# Changing a nanobody against a CDGSH zinc finger protein

The target is an iron-binding zinc finger CDGSH type domain-containing protein.

Target sequence: MSVTIKVMDDGPFMVMGDFDIVDMEGRKFQFDKAQPIALCRCGKSASEPFCDGNHITMAYKSRVRA

Starting nanobody, numbered sequentially rather than by an antibody scheme: QVQLQESGGGLVQAGGSLRLSCAASGNISFIIQMGWYRQAPGKEREFVASINIYGGINYADSVKGRFTISRDNAKNTVYLQMNSLKPEDTAVYYCAVVEMDIDPGGRFTVYWGQGTQVTVSS

Folding the sequences together gives this model.
């Protein structure tokens, strides 16, 4: 079992695979594991840690290459 | 492709109320955010309100306490309840939808409605 995290140009982390998301106290966030999950990278989501599309509406720019 | 149909605009006296609706249809993958923007003549389009799939809501400062955004997920429809309307709220109101493509790529697309006129008379 592996988890893939794709760092999108100008956008979120896209996460695929079988995983949990926990806060710093170890409590799990609830989300639909049947779909790819987008995690906020821009810091502007109204529902952190999840991406809500504000990277587009606020013109976030970031490109990363390995 | 997503098509947007706004409705509910019109002429109203200052202090009055209007309720805007925007229904999304077509080949819809995954709508992550729906919202409203407005544009008065000679001005740039400005943000009014948004609601995301997780229930997170944002408002422009100029409308806080007067406008309420909501959505009906079963109908892919977003609403804007506009109360205590002022002449300054006069504008064409545009629905905006952010779609996330969940088939490999994770690309995000913004769709815009054609707009509905709101006119607030004194």
């Amino acid at each position: 079992m592996s988890v893939t995290i794709k760092v999108m140009d100008d956008g979120p982390f896209m996460v695929m695979g079988d995983f949990d998301i926990v806060d710093m106290e170890g409590r799990k966030f609830q989300f639909d594991k049947a779909q790819p999950i987008a995690l906020c990278r821009c810091g502007k989501s109204a529902s952190e840690p999840f991406c809500d599309g504000n990277h587009i509406t606020m013109a976030y720019k970031s490109r990363v290459r390995a | 492709q997503v098509q947007l149909q706004e409705s509910g605009g019109g002429l109203v006296q200052a202090g009055g109320s209007l309720r805007l609706s925007c229904a999304a249809s077509g080949n819809i993958s995954f709508i992550i955010q729906m919202g409203w923007y407005r544009q008065a003549p000679g001005k740039e389009r400005e943000f009014v309100a948004s609601i995301n799939i997780y229930g997170g809501i944002n408002y422009a400062d100029s409308v806080k306490g007067r406008f309420t955004i909501s959505r009906d997920n079963a109908k892919n429809t977003v609403y804007l309840q506009m109360n205590s309307l002022k002449p300054e709220d006069t504008a064409v109101y545009y629905c905006a939808v952010v779609e996330m493509d969940i088939d490999p790529g994770g690309r995000f697309t913004v769709y815009w409605g054609q707009g509905t006129q709101v006119t607030v008379s004194s």

All structures and binding outcomes here are computed, and none has been measured.

Trial 1. F30R/V98I/V110R changes three binder residues. F30 in CDR1 rests against target Q35. In CDR3, V98 grazes target G53, I56 and T57, and V110 leans on target I56. Relative to the starting design, these changes make a better predicted binder, which becomes the working design. R30 finds no steady partner, I98 settles against target G53 and I56, and R110 keeps the I56 contact. Binder Y37 gains a hydrogen bond to target T57, which binder F47 also meets. Isoleucine may fill space beside the target's short helix, though no change is tested alone.

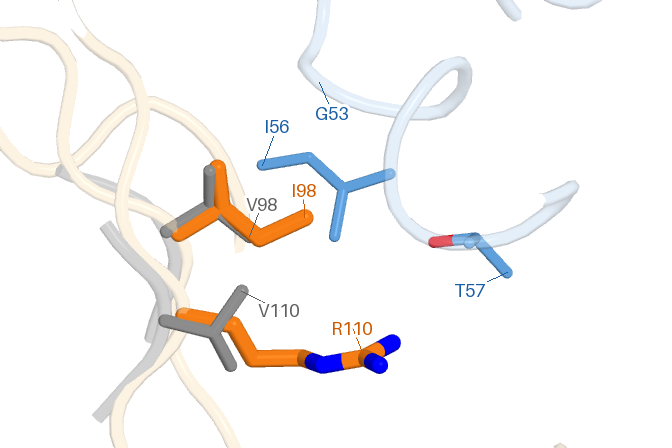
V98I and V110R beside target G53, I56 and T57, with old side chains gray, new ones orange and target residues blue. Each close-up shows one of several predicted models, with close polar atoms joined by dashes; a bond that most other predictions lack is treated as absent in the text.

Trial 2. Y54G removes a CDR2 side chain that lies against target S47 and F50. Compared with the working design, the predicted outcome is a large loss. The variant cannot be placed reliably on the target. The tyrosine ring probably anchors CDR2 to this target loop, and glycine offers flexibility but nothing to pack with.

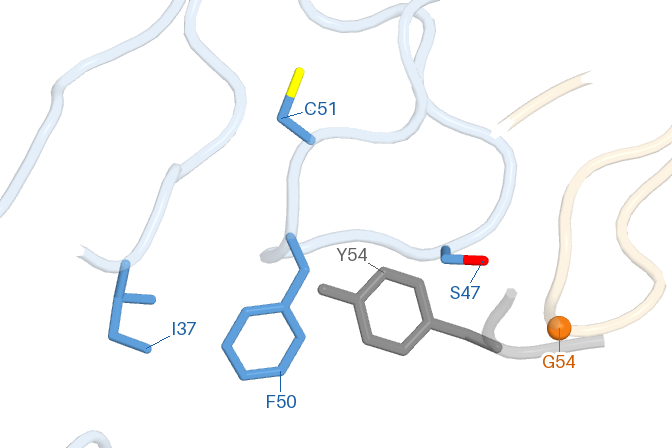
Y54G with target I37, S47, F50 and C51.

Trial 3. Y54G/P104V/G106D pairs the same change with two in CDR3, where P104 brushes target K6 and G106 skims target M8 and M14. As a variant of the working design, it is expected to bind far more weakly. Again no dependable pose emerges. The missing tyrosine could account for this alone, so little is learned about its companions.

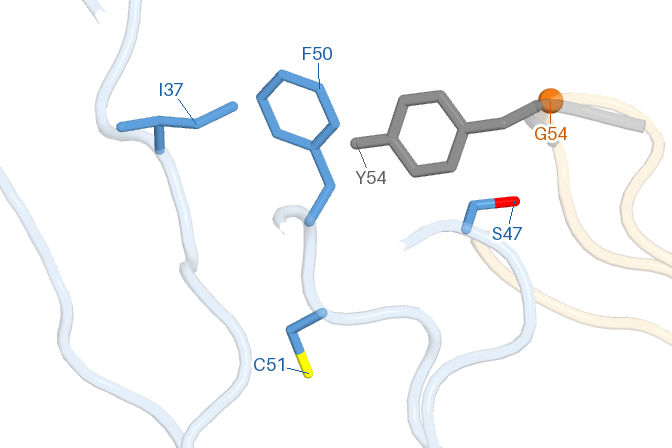
Y54G, laid onto the earlier design's pose, near target S47, F50 and C51.

Trial 4. N52Y/Y54Q/F108D replaces Y54 along with binder N52, which hydrogen-bonds to target S47 and D52, and CDR3's F108, which sits among target P12, C51, G53, H55 and I56. Predicted binding decreases sharply, and the pose is uncertain. Likely costs include crowding at binder position 52, the lost ring at 54 and a charge in largely nonpolar surroundings at 108.

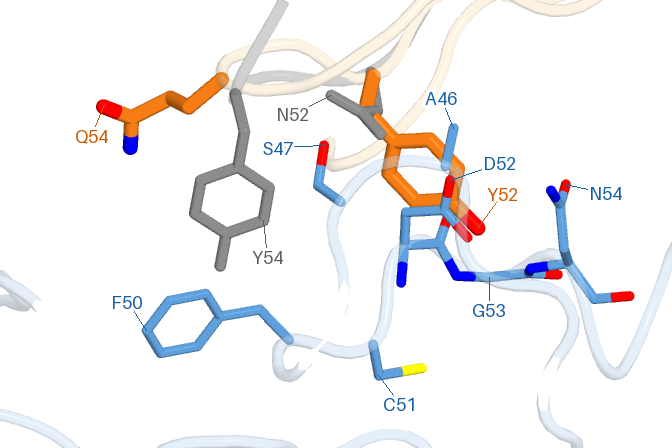
N52Y and Y54Q, laid onto the earlier design's pose, near target S47, F50 and D52.

Trial 5. F108Y adds a hydroxyl to the binder ring lodged among target P12, C51, G53, H55 and I56. Relative to the working design, this makes a poorer predicted binder. Tyrosine keeps the same neighbors, so the contacts do not explain the drop. Perhaps the hydroxyl is partly buried without a good partner.

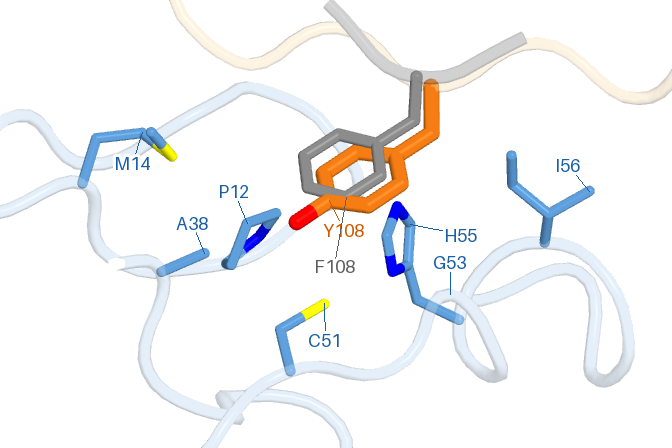
F108Y among target P12, C51, G53, H55 and I56.

Trial 6. G56L/R110Y alters binder G56, a CDR2 residue just within reach of target A46 and S47, and R110, which rests on target I56. Against the working design, the computed result is a large loss. No convincing complex forms. Leucine might crowd the target loop, or tyrosine might fit poorly beside the helix.

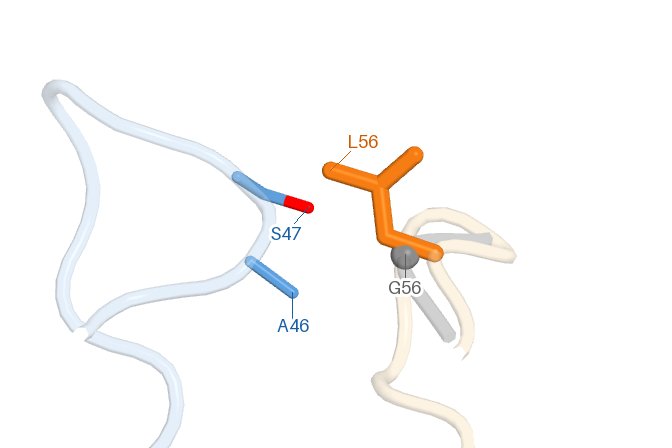
G56L, laid onto the earlier design's pose, beside target A46 and S47.

Trial 7. N58E changes a CDR2 residue in faint contact with target A46 and N54. The variant is predicted to bind more strongly than the working design and replaces it. E58 packs against target A46 and hydrogen-bonds to target N54, while binder Y37 and F47 let go of target T57. Glutamate's longer reach seems to outweigh both those losses and the nearby negative charge of target D52.

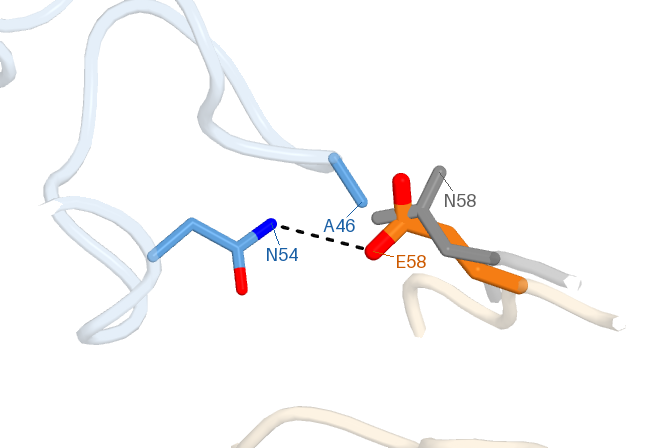
N58E with target A46 and N54.

Trial 8. R30K/I32D/I98M alters binder R30, now hydrogen-bonded to the backbone of target P36, along with CDR1's I32, lying against target D52, and I98, against target G53 and I56. Modelled binding falls steeply, leaving no trustworthy pose. Repulsion between the new aspartate and target D52 is plausible, but the other changes may contribute.

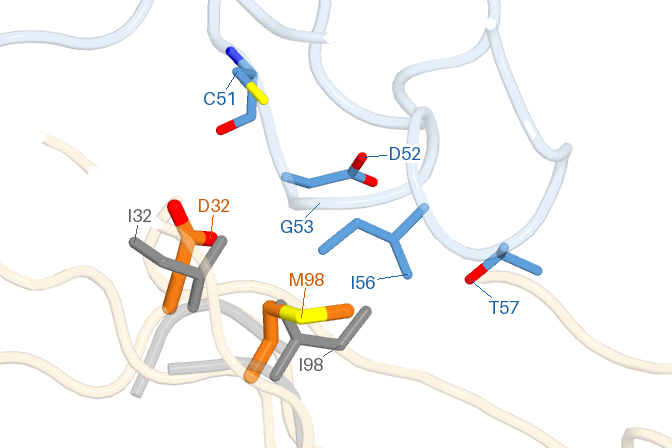
I32D and I98M near target D52, G53 and I56.

Trial 9. Q33N/I102L shortens CDR1's Q33, which hydrogen-bonds to target N54 and the backbone of target D52, and reshapes CDR3's I102, which meets target P36. Relative to the working design, the pair makes a far poorer predicted binder. N33 keeps only the backbone bond, and L102 merely brushes target M14, Q35 and P36. Binder E58 also loses its bond to target N54, while binder Y37 and F47 regain target T57. The interface appears to shift, and either change could be responsible.

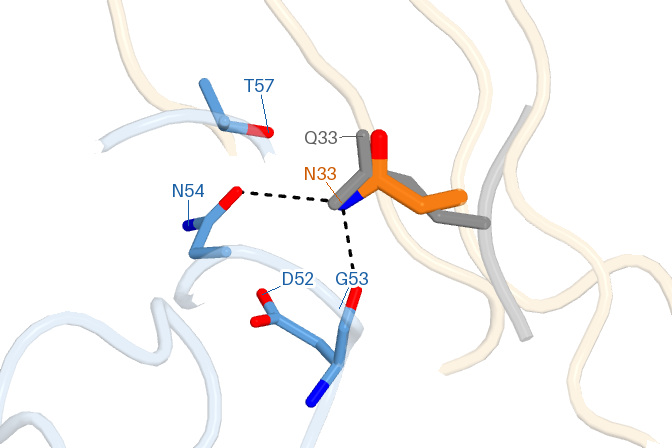
Q33N with target D52, G53, N54 and T57.

Trial 10. G106F puts a ring on a CDR3 glycine that scarcely reaches target M8 and M14. With the working design as the comparison, the predicted outcome is a gain, and the change is kept. F106 spreads across target K6, M8, M14, M16 and P36, while binder F108 trades target C51 for M14. The likely benefit is covering a methionine-rich strand surface, whose flexible nonpolar side chains mold well around an aromatic ring.

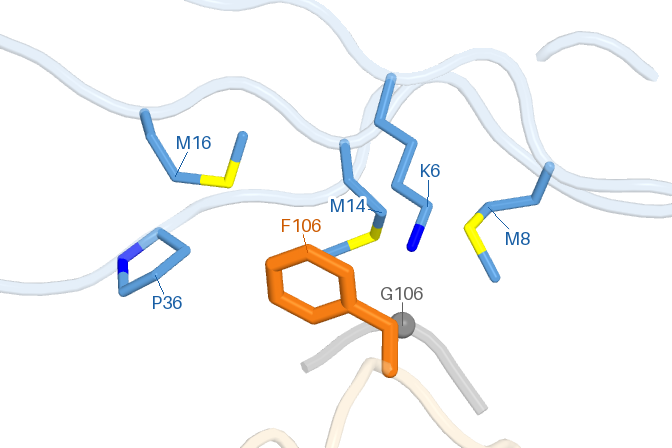
G106F with target K6, M8, M14, M16 and P36.

Trial 11. I102G/R110K changes binder I102, now only grazing target Q35 and P36, and R110, still on target I56. This variant is expected to bind more weakly than the working design. G102 has no lasting contact, and K110 stays on target I56. Binder I98 loses that same partner, while F108 recovers target C51. A floppier CDR3 or looser packing on the helix could explain the decline.

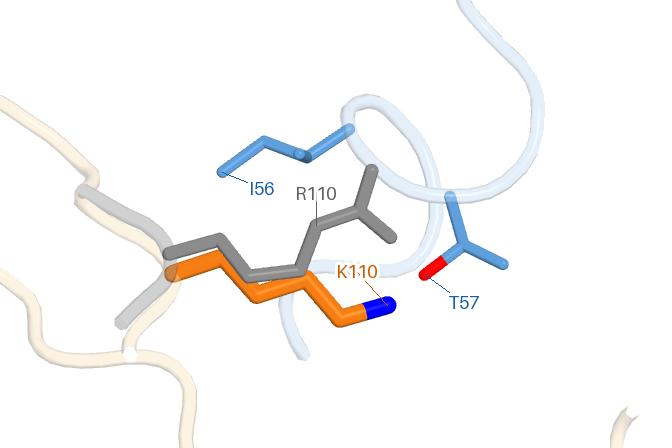
R110K beside target I56 and T57.

Trial 12. I98F enlarges the binder residue tucked against target G53 and I56. The computed effect on binding is a large decrease. F98 touches the same residues, so the contacts alone give no reason. A rigid ring may be too bulky for a space that accommodates isoleucine.

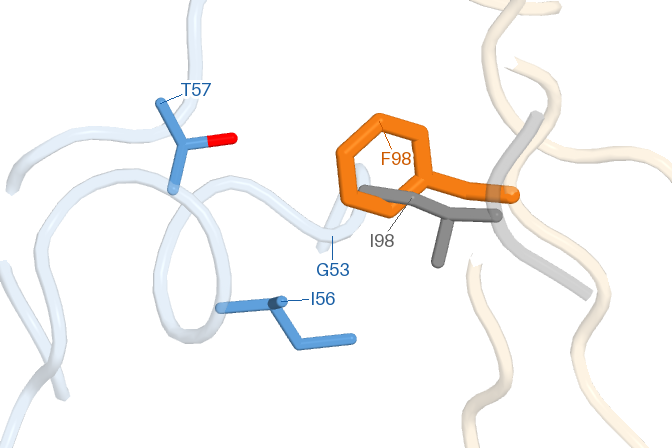
I98F beside target G53, I56 and T57.

Trial 13. F108L replaces the binder ring that now contacts target P12, M14, H55 and I56. Relative to the working design, it makes a much poorer predicted binder, with no reliable placement. Together with F108Y, this suggests that being hydrophobic or aromatic is not enough: the site seems to prefer phenylalanine's broad, wholly nonpolar ring.

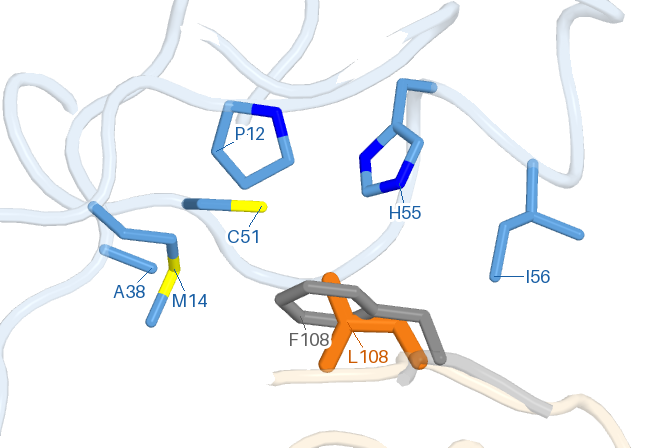
F108L among target P12, M14, H55 and I56.

Trial 14. N52W/Y54F/T109M alters binder N52, bonded to target S47 and D52, Y54, resting on target S47 and F50, and CDR3's T109, which brushes target I56. The predicted outcome against the working design is a heavy loss. The pose is unresolved. Tryptophan probably cannot reproduce asparagine's compact hydrogen bonds, although the other changes cannot be judged separately.

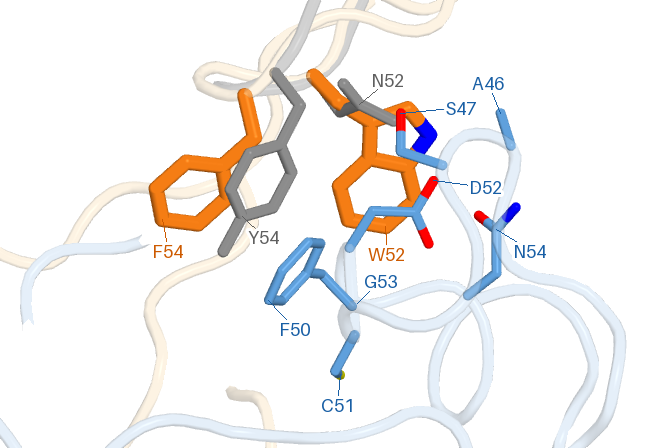
N52W and Y54F, laid onto the earlier design's pose, near target S47, F50 and D52.

Trial 15. N52Q/I102N lengthens the binder amide that bonds to target S47 and D52, and makes the residue skimming target Q35 and P36 polar. The variant is modelled as a far weaker binder than the working design. It finds no clear seat on the target. One extra carbon may misplace the amide, though losing nonpolar surface at binder position 102 could also matter.

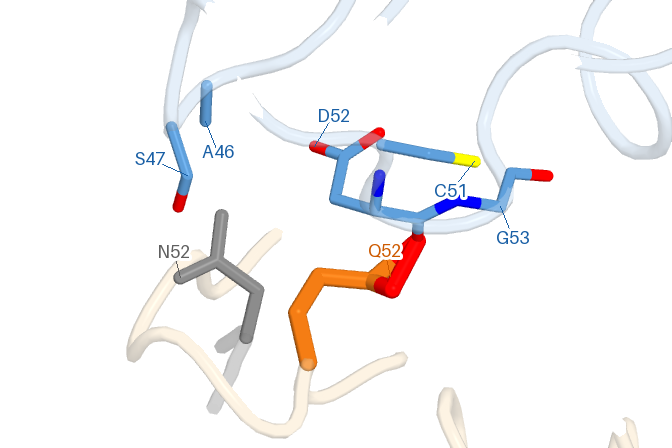
N52Q with target A46, S47, C51, D52 and G53.

Trial 16. I32L/G56H changes binder I32, lying against target D52, and G56, lightly touching target A46 and S47. Predicted binding is essentially unchanged, so the working design stays. L32 contacts target D52 and G53, and H56 meets target A46. Binder R30 bonds to the backbone of target P36 and binder M100 reaches target M14, but E58 loses its contacts with target A46, D52 and N54. The gains and losses may cancel.

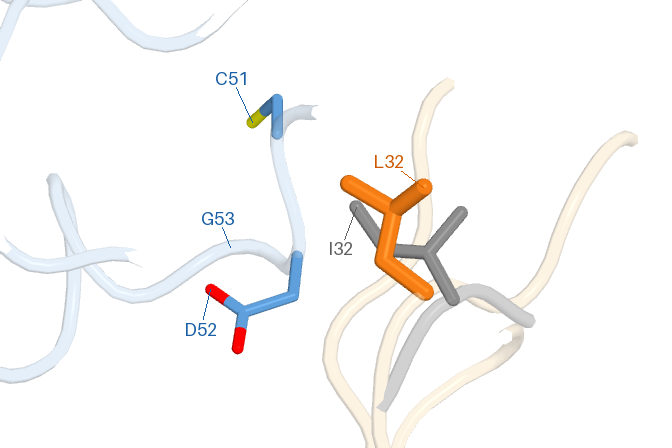
I32L beside target C51, D52 and G53.

Trial 17. Q33Y replaces the binder glutamine bonded to target N54 and the backbone of target D52. Relative to the working design, it makes a roughly equivalent predicted binder and is not kept. Y33 gives up both bonds and lies against target T57, while binder E58 no longer sits close to target D52. New packing and reduced repulsion may compensate, which suggests that these hydrogen bonds are replaceable.

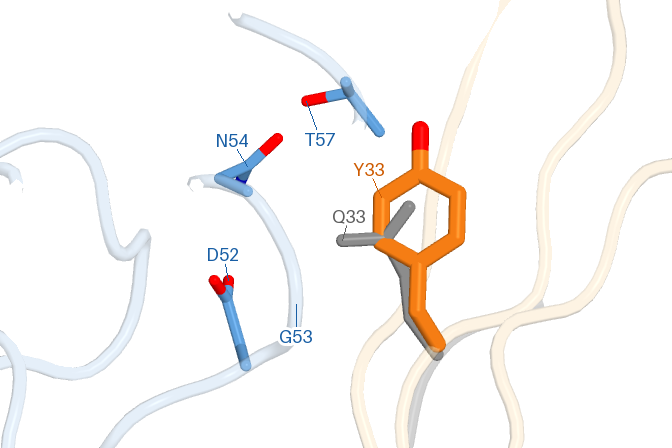
Q33Y with target D52, G53, N54 and T57.

Trial 18. Y54I substitutes a branched side chain for the binder ring on target S47 and F50. Compared with the working design, the computed outcome is a large loss. I54 retains target S47 but misses F50, and binder E58 loses its bond to target N54. Binder Q33 and F47 pick up target T57, and F108 regains target C51. As with glycine, the likely cost is losing the ring against target F50.

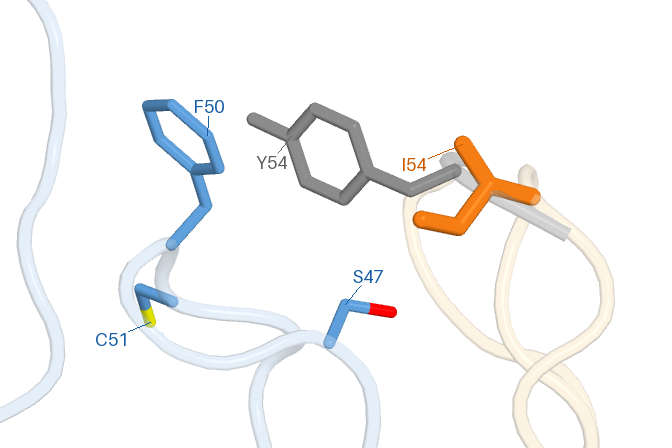
Y54I with target S47, F50 and C51.

Trial 19. I32M/I102Y changes binder I32, against target D52, and I102, at the fringe of target Q35 and P36. The variant is predicted to be a stronger binder than the working design, and both changes are kept. M32 only grazes target C51 and D52, whereas Y102 rests on target P36. Binder M100 gains target M14, F108 exchanges target M14 for C51 and G53, and F106 leaves target K6. Aromatic rings often pack well on proline, which may help here, but neither change is isolated.

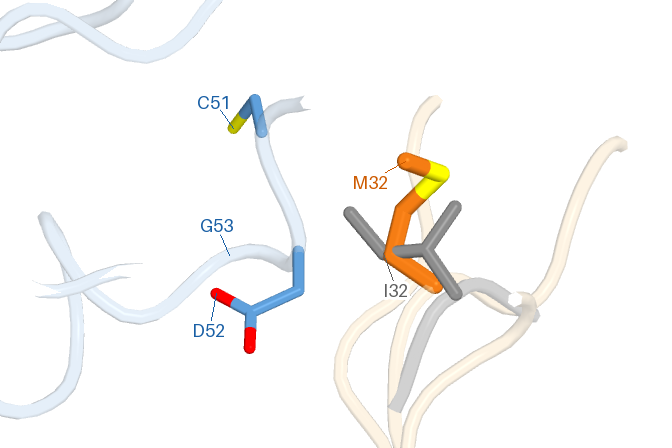
I32M beside target C51, D52 and G53.

The best design overall carries F30R/I32M/N58E/V98I/I102Y/G106F/V110R. It is predicted to bind far better than the starting nanobody, and its interface is modelled with confidence.

Final sequence: QVQLQESGGGLVQAGGSLRLSCAASGNISRIMQMGWYRQAPGKEREFVASINIYGGIEYADSVKGRFTISRDNAKNTVYLQMNSLKPEDTAVYYCAVIEMDYDPGFRFTRYWGQGTQVTVSS

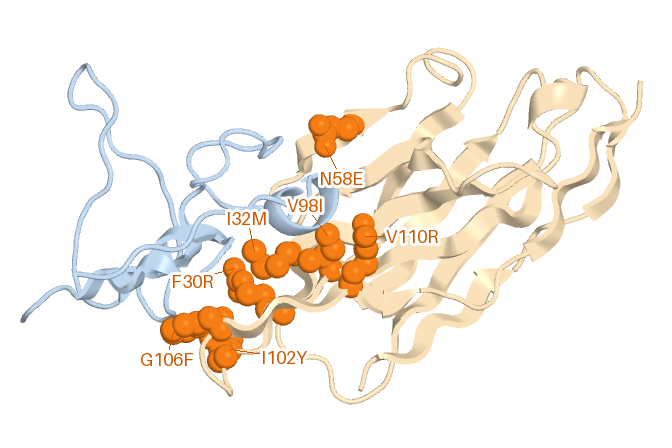
The whole final complex, with the target pale blue, the binder pale orange and side chains that differ from the start as orange spheres.

The predictions favor a binder that meets three parts of this target. Around the target loop from A46 to D52, they favor tyrosine at binder position 54, against target S47 and F50, and glutamate at 58, reaching target A46 and N54. Compact binder N52 bonds to target S47 and D52 and appears worth keeping, although it is only ever replaced alongside other changes. Binder position 33 accepts either hydrogen-bonding glutamine or a tyrosine that packs.

Beside the target helix, they favor phenylalanine at binder position 108 and a medium-sized aliphatic residue at 98, with binder R110 also resting on target I56. Over the target's methionines and P36, they favor nonpolar cover: phenylalanine at binder position 106, accompanied by M100 and, less certainly, Y102.

The predictions argue against removing the ring at binder position 54, shrinking or hydroxylating F108, and putting a bulky ring at 98. Combined changes also suggest avoiding larger residues at binder position 52, an acid at 32, and glycine or a small polar residue at 102.